# Mutating a minibinder against a FabA/FabZ dehydratase

The binder covers a surface with three parts: an exposed β-strand edge, a hydrophobic patch at the start of a neighbouring helix, and a loop rich in aromatic residues. This surface belongs to a beta-hydroxyacyl-(acyl-carrier-protein) dehydratase, FabA/FabZ, from Eubacteriales. The 67-residue minibinder pairs its own strand with the exposed edge and lays its first helix across the patch and loop.

Target sequence: MRYIFIDKIKNIDKASIEGSKFLCLNEDIFKDHFPNYPMLPAALMVEASIQLGRIFIWKESDFRYTLLPVSFEKFKFYNVITPGNILDISLSINNQEKIEYSINNIISLKTTGYYNEKKCFQGVIAFNIMSFEKLHNEKKCREYLDFLISNYQNDKNVI

Starting binder: DFEFNFRLENELDYVKLEFILLVIQYFLLLRDLEKKGASKEEIEKLKKEFIEIKKEYIKMIKEMKNN

Every structure and effect described here comes from a computed prediction of the interface, and none is measured. Each mutant is made from, and compared with, the incumbent, meaning the best design so far.

## F4V

F4V is predicted to be neutral. On the binder's strand, Phe4 lies against target Phe72, Phe75 and Phe77. Valine loses these contacts but keeps the backbone hydrogen bonds to target Lys74 and Phe75, suggesting that strand pairing matters more here than the ring. The starting design remains the incumbent.

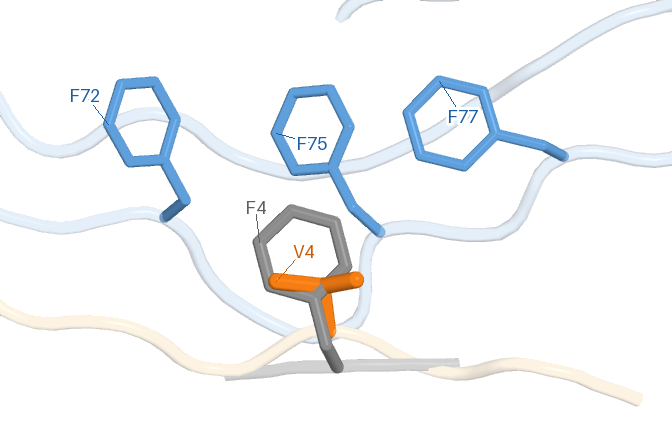
F4V beside target Phe72, Phe75 and Phe77, with the old side chain gray, the new one orange and target residues blue. The close-ups each come from a single predicted structure, whose polar contacts are dashed; the discussion ignores those that don't recur across predictions.

## Q25L

Q25L leaves predicted affinity about the same and is not kept. From the binder's first helix, Gln25 hydrogen-bonds to the backbone of target Leu40 and Ala42. Leucine cannot do this, but it keeps target Met39 and Pro41 and adds Phe34, so hydrophobic contact may compensate.

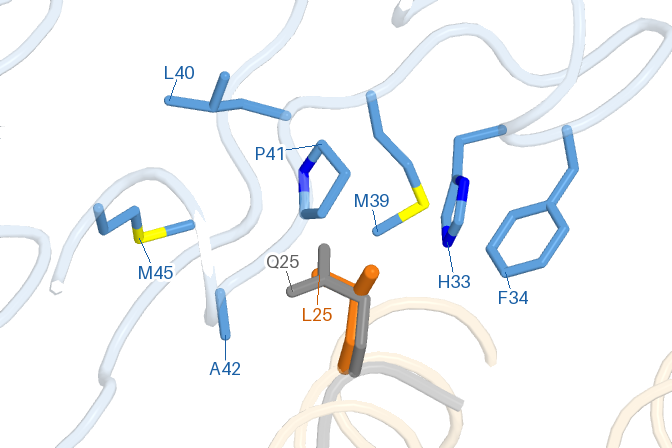
Q25L with target His33, Phe34, Met39, Leu40, Pro41 and Ala42.

## D1E/L28A/L29V

D1E/L28A/L29V comes out behind in the prediction. Binder Glu1 and Val29 keep their predecessors' partners, while Ala28 gives up light contact with target Phe77, Tyr78 and Val80. Binder Leu21 also loses target Val46 and Phe77. Shortening two adjacent helix residues may loosen the fit, though no mutation is isolated.

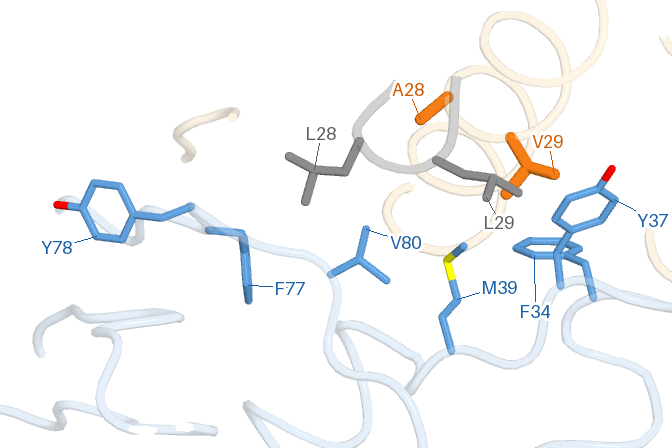
L29V and L28A with target Phe34, Tyr37, Met39, Phe77, Tyr78 and Val80.

## I24V/L29W/E49Q

I24V/L29W/E49Q comes out level in the prediction, so the incumbent stays. Binder Val24 still reaches target Phe77, and Trp29 meets target Phe34, Tyr37 and Met39 as leucine does, implying room for a large side chain. On the binder's second helix, Gln49 loses only a marginal contact with target Pro35.

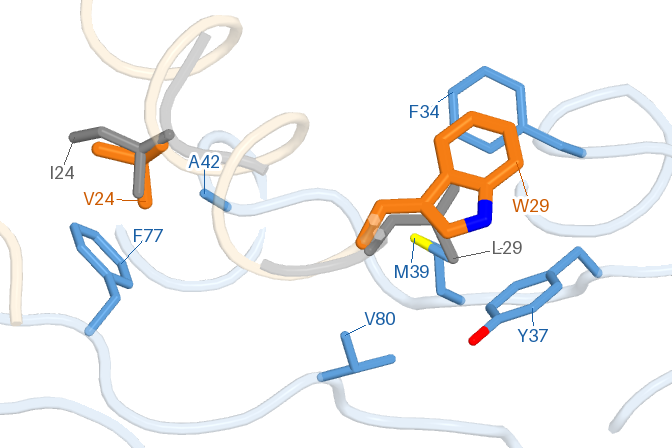
L29W and I24V with target Phe34, Tyr37, Met39 and Phe77.

## N5Q/Q25Y

N5Q/Q25Y is expected to be a much weaker binder. Binder Gln5 touches target Glu73 but lacks asparagine's hydrogen bond to the target Lys74 backbone. Binder Tyr25 bonds to the backbone of target His33 and Met39 instead of Leu40 and Ala42. The ring may be too bulky here, but either mutation could be responsible.

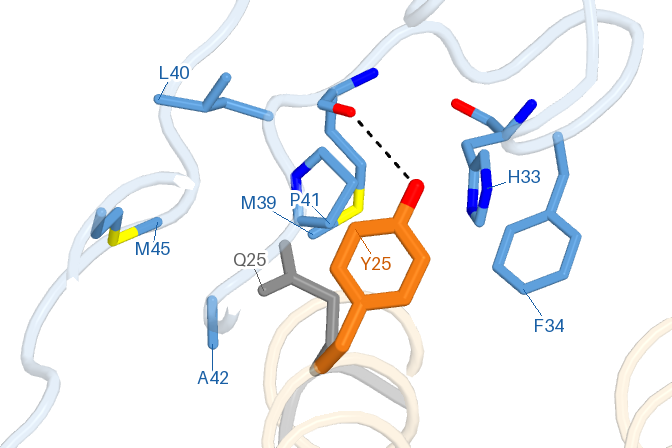
Q25Y with target His33, Phe34, Met39, Leu40, Pro41 and Ala42.

## F6I/K45R

With F6I/K45R, predicted affinity increases, and this mutant becomes the incumbent. Binder Ile6 keeps the backbone hydrogen bond to target Phe72 and adds side-chain contact with it. β-branched residues also generally suit strands. On the binder's second helix, Lys45 grazes target Asn36, whereas Arg45 has no consistent partner. Neither mutation can be credited alone.

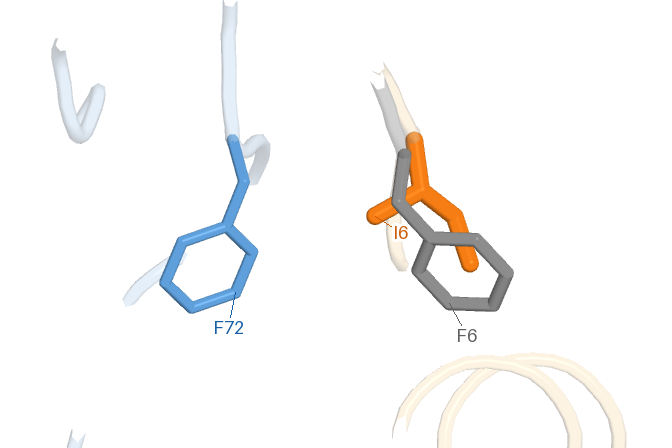
F6I beside target Phe72.

## L8R/E42D

L8R/E42D is predicted to be strongly deleterious. The binder cannot be placed reliably, so its new contacts are unknown. In the incumbent, Leu8 nestles against target Pro69, Val70 and Phe72, and binder Glu42 hydrogen-bonds to target Tyr37. Putting a charge into leucine's nonpolar site is a plausible cause, although the shorter aspartate may contribute.

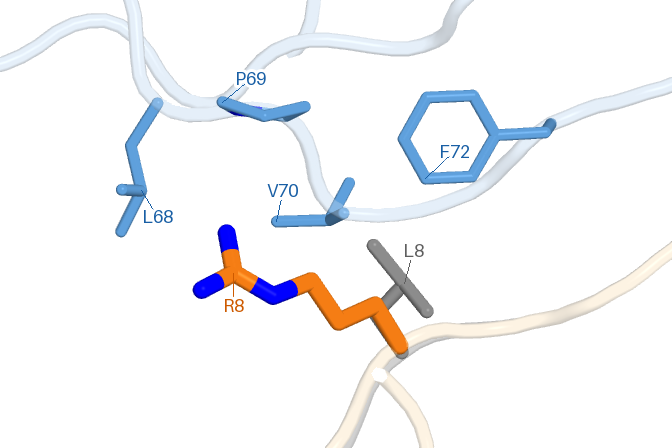
L8R with target Leu68, Pro69, Val70 and Phe72.

## I24M/E42I

I24M/E42I is predicted to be neutral and is set aside. Binder Met24 retains contact with target Phe77. Binder Ile42 still rests against target Tyr37 but cannot hydrogen-bond to it. That bond therefore seems dispensable, which points toward Arg8 as the previous mutant's main problem.

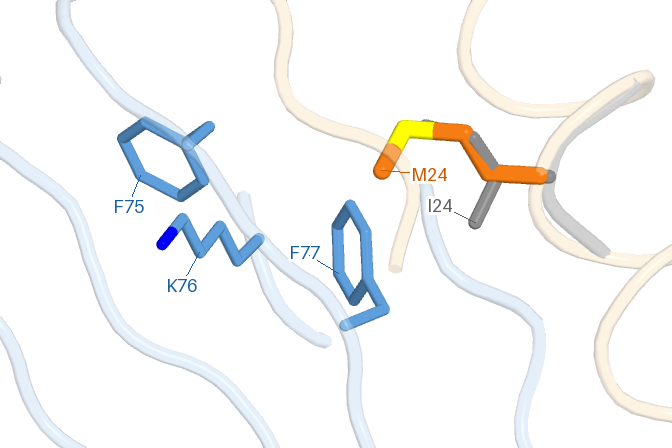
I24M with target Phe75, Lys76 and Phe77.

## E3S/L21F/L46T

For E3S/L21F/L46T, predicted affinity is essentially unchanged, and the incumbent stands. Binder Ser3 loses the salt bridge to target Lys76. Binder Phe21 keeps target Ala42, Ala43 and Val46 but not Phe77, and binder position 46 has no regular partner before or after. New contacts from binder Asp32 and Lys36 to target Tyr37 may offset the losses.

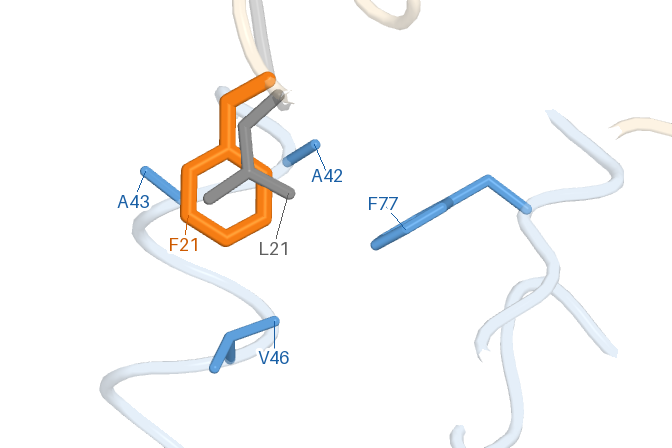
L21F with target Ala42, Ala43, Val46 and Phe77.

## E3L/L8M/L29I

E3L/L8M/L29I falls far behind in the prediction. Binder Leu3 forfeits the salt bridge to target Lys76, a loss tolerated in the serine mutant. Binder Met8 loses target Pro69. Binder Ile29 keeps target Phe34 and Met39, but nearby Gln25 and Tyr26 both lose target Phe34. Poorer packing at the strand or loop may explain the drop.

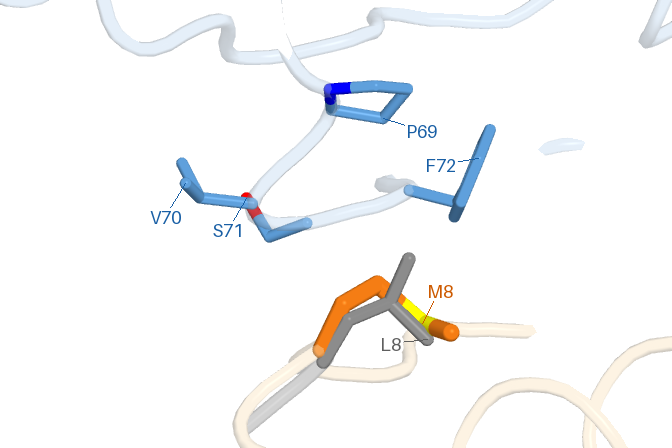
L8M with target Pro69, Val70, Ser71 and Phe72.

## I6A

I6A is expected to bind about as well as the incumbent, which keeps Ile6. Alanine preserves the backbone bond to target Phe72 but not the side-chain contact. That contact is thus unlikely to explain the gain from F6I/K45R by itself.

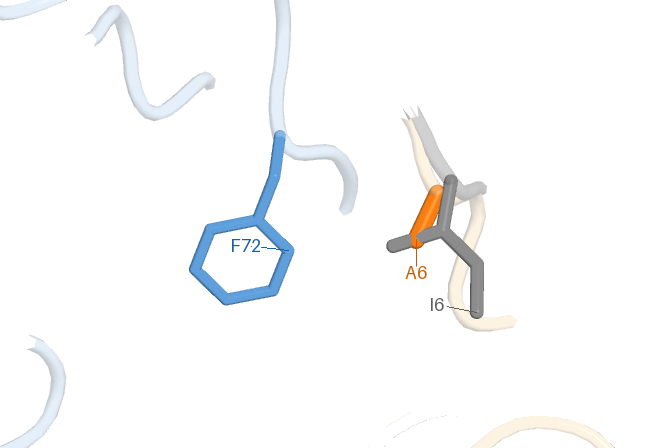
I6A beside target Phe72.

## E3N/L21M/L33F

With E3N/L21M/L33F, predicted affinity decreases sharply. Binder Asn3 lacks the salt bridge to target Lys76, Met21 loses target Val46, and Phe33 stays against target Tyr37. Binder Gln25 also trades target His33 and Phe34 for added contact with Met39, Leu40 and Ala42. The helix may sit differently, but the contacts single out no cause.

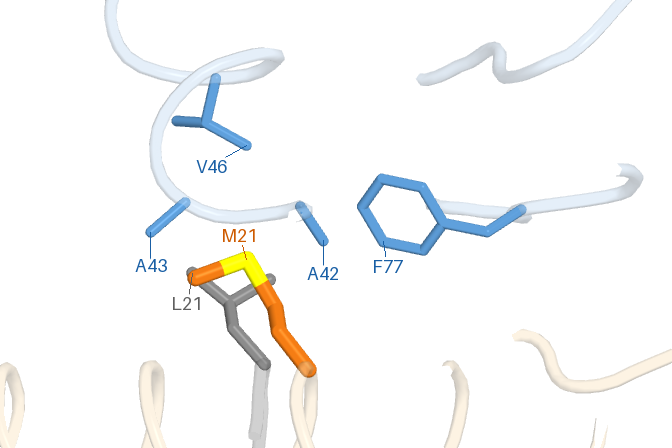
L21M with target Ala42, Ala43, Val46 and Phe77.

## F2G/N5Y/Q25Y

F2G/N5Y/Q25Y is expected to be a weaker binder. Binder position 2 only skims the target either way, though glycine may loosen the strand. Binder Tyr5 loses the bond to the target Lys74 backbone, and Tyr25 loses those to target His33 and Ala42. Since binder positions 5 and 25 again change together, their effects cannot be separated.

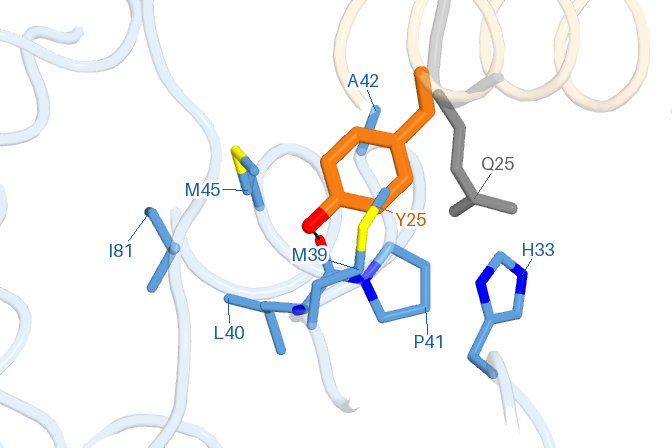
Q25Y with target His33, Met39, Leu40, Pro41 and Ala42.

## Q25T

Q25T is predicted to be beneficial and is carried forward. Binder Thr25 gives up target His33 but keeps Phe34, Pro41 and the Ala42 backbone bond, and adds Met39. Binder Ile24 now reaches target Ala42 too. A compact side chain that still hydrogen-bonds may let the helix settle closer.

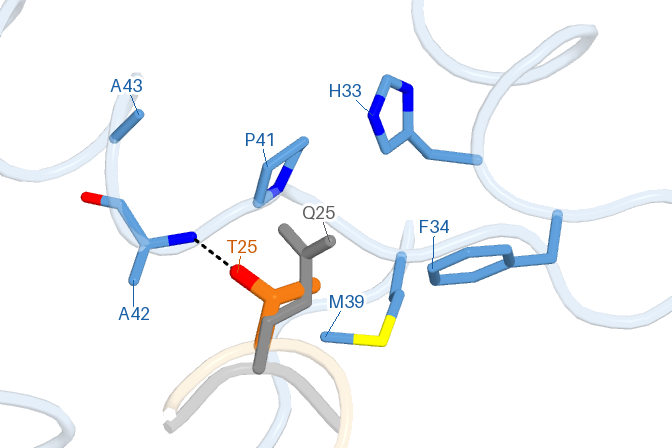
Q25T with target His33, Phe34, Met39, Pro41 and Ala42.

## I6M/L29P/L33F

I6M/L29P/L33F comes out far behind in the prediction. Binder Met6 loses side-chain contact with target Phe72, as the tolerated alanine does, and binder Phe33 keeps target Tyr37. Binder Pro29 leaves target Phe34 for Tyr37 and Val80. Proline probably distorts the helix because it lacks a backbone NH, although L33F now appears in two large losses.

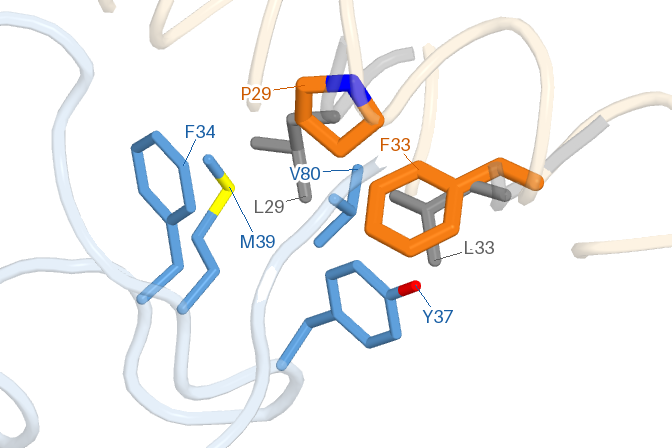
L29P and L33F with target Phe34, Tyr37, Met39 and Val80.

## D1S/L29R/D32Y

D1S/L29R/D32Y comes out ahead in the prediction and becomes the incumbent. Binder Ser1 still touches target Tyr78. Binder Arg29 preserves leucine's contacts with target Phe34 and Met39, adding a salt bridge to target Asp32 and a hydrogen bond to the target Tyr37 backbone. The binder's own Asp32 touches only target Val80, whereas Tyr32 also covers target Tyr37, Met39 and Thr82.

These gains presumably outweigh a new like-charge approach between binder Lys35 and target Lys118, but each mutation's share is unknown.

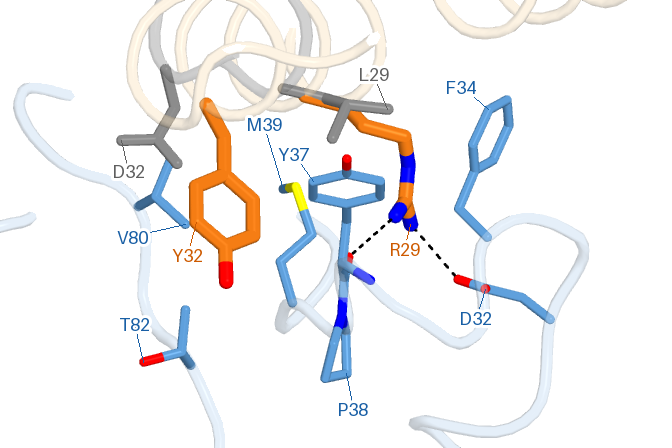
L29R and D32Y with target Asp32, Phe34, Tyr37, Met39, Val80 and Thr82.

## The final design: D1S/F6I/Q25T/L29R/D32Y/K45R

The best design combines F6I/K45R, Q25T and D1S/L29R/D32Y, and is expected to be a much stronger binder than the start. In its confidently predicted interface, the second helix also engages the loop, with binder Arg45 and Glu49 contacting target His33 and Phe34.

Final binder: SFEFNIRLENELDYVKLEFILLVITYFLRLRYLEKKGASKEEIERLKKEFIEIKKEYIKMIKEMKNN

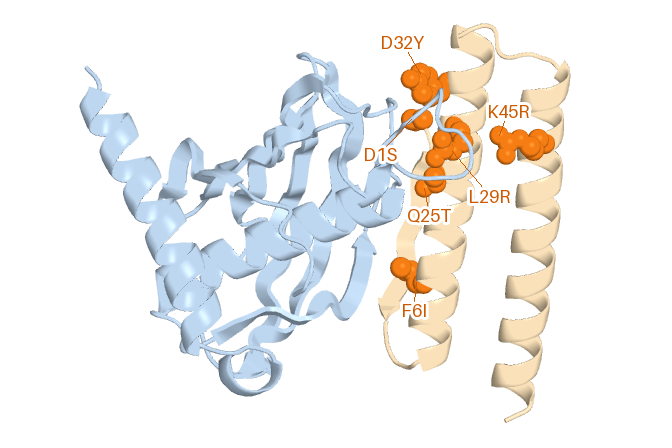
The final complex, with the target pale blue, the binder pale orange and side chains that differ from the start as orange spheres.

## What this target wants from a binder

The predictions favor a binder strand whose positions 2, 4, 6 and 8 pair with the target backbone from Val70 to Phe77. Binder positions 4 and 6 tolerate smaller nonpolar side chains, while Leu8 and Asn5 seem worth keeping. On the first helix, positions 21 and 24 suit hydrophobic residues facing target Ala42, Val46 and Phe77.

Beside the target loop, the clearest preference is for a small hydrogen-bonding threonine at binder position 25. A long, positively charged arginine at 29 and a broad tyrosine at 32 are favored in combination.

The predictions argue against arginine at binder position 8, tyrosine at 25 and proline within the first helix. They also suggest caution with methionine at 8 or 21, phenylalanine at 33, and shortening 28 and 29 together. All these warnings are inferred from mutants carrying several changes.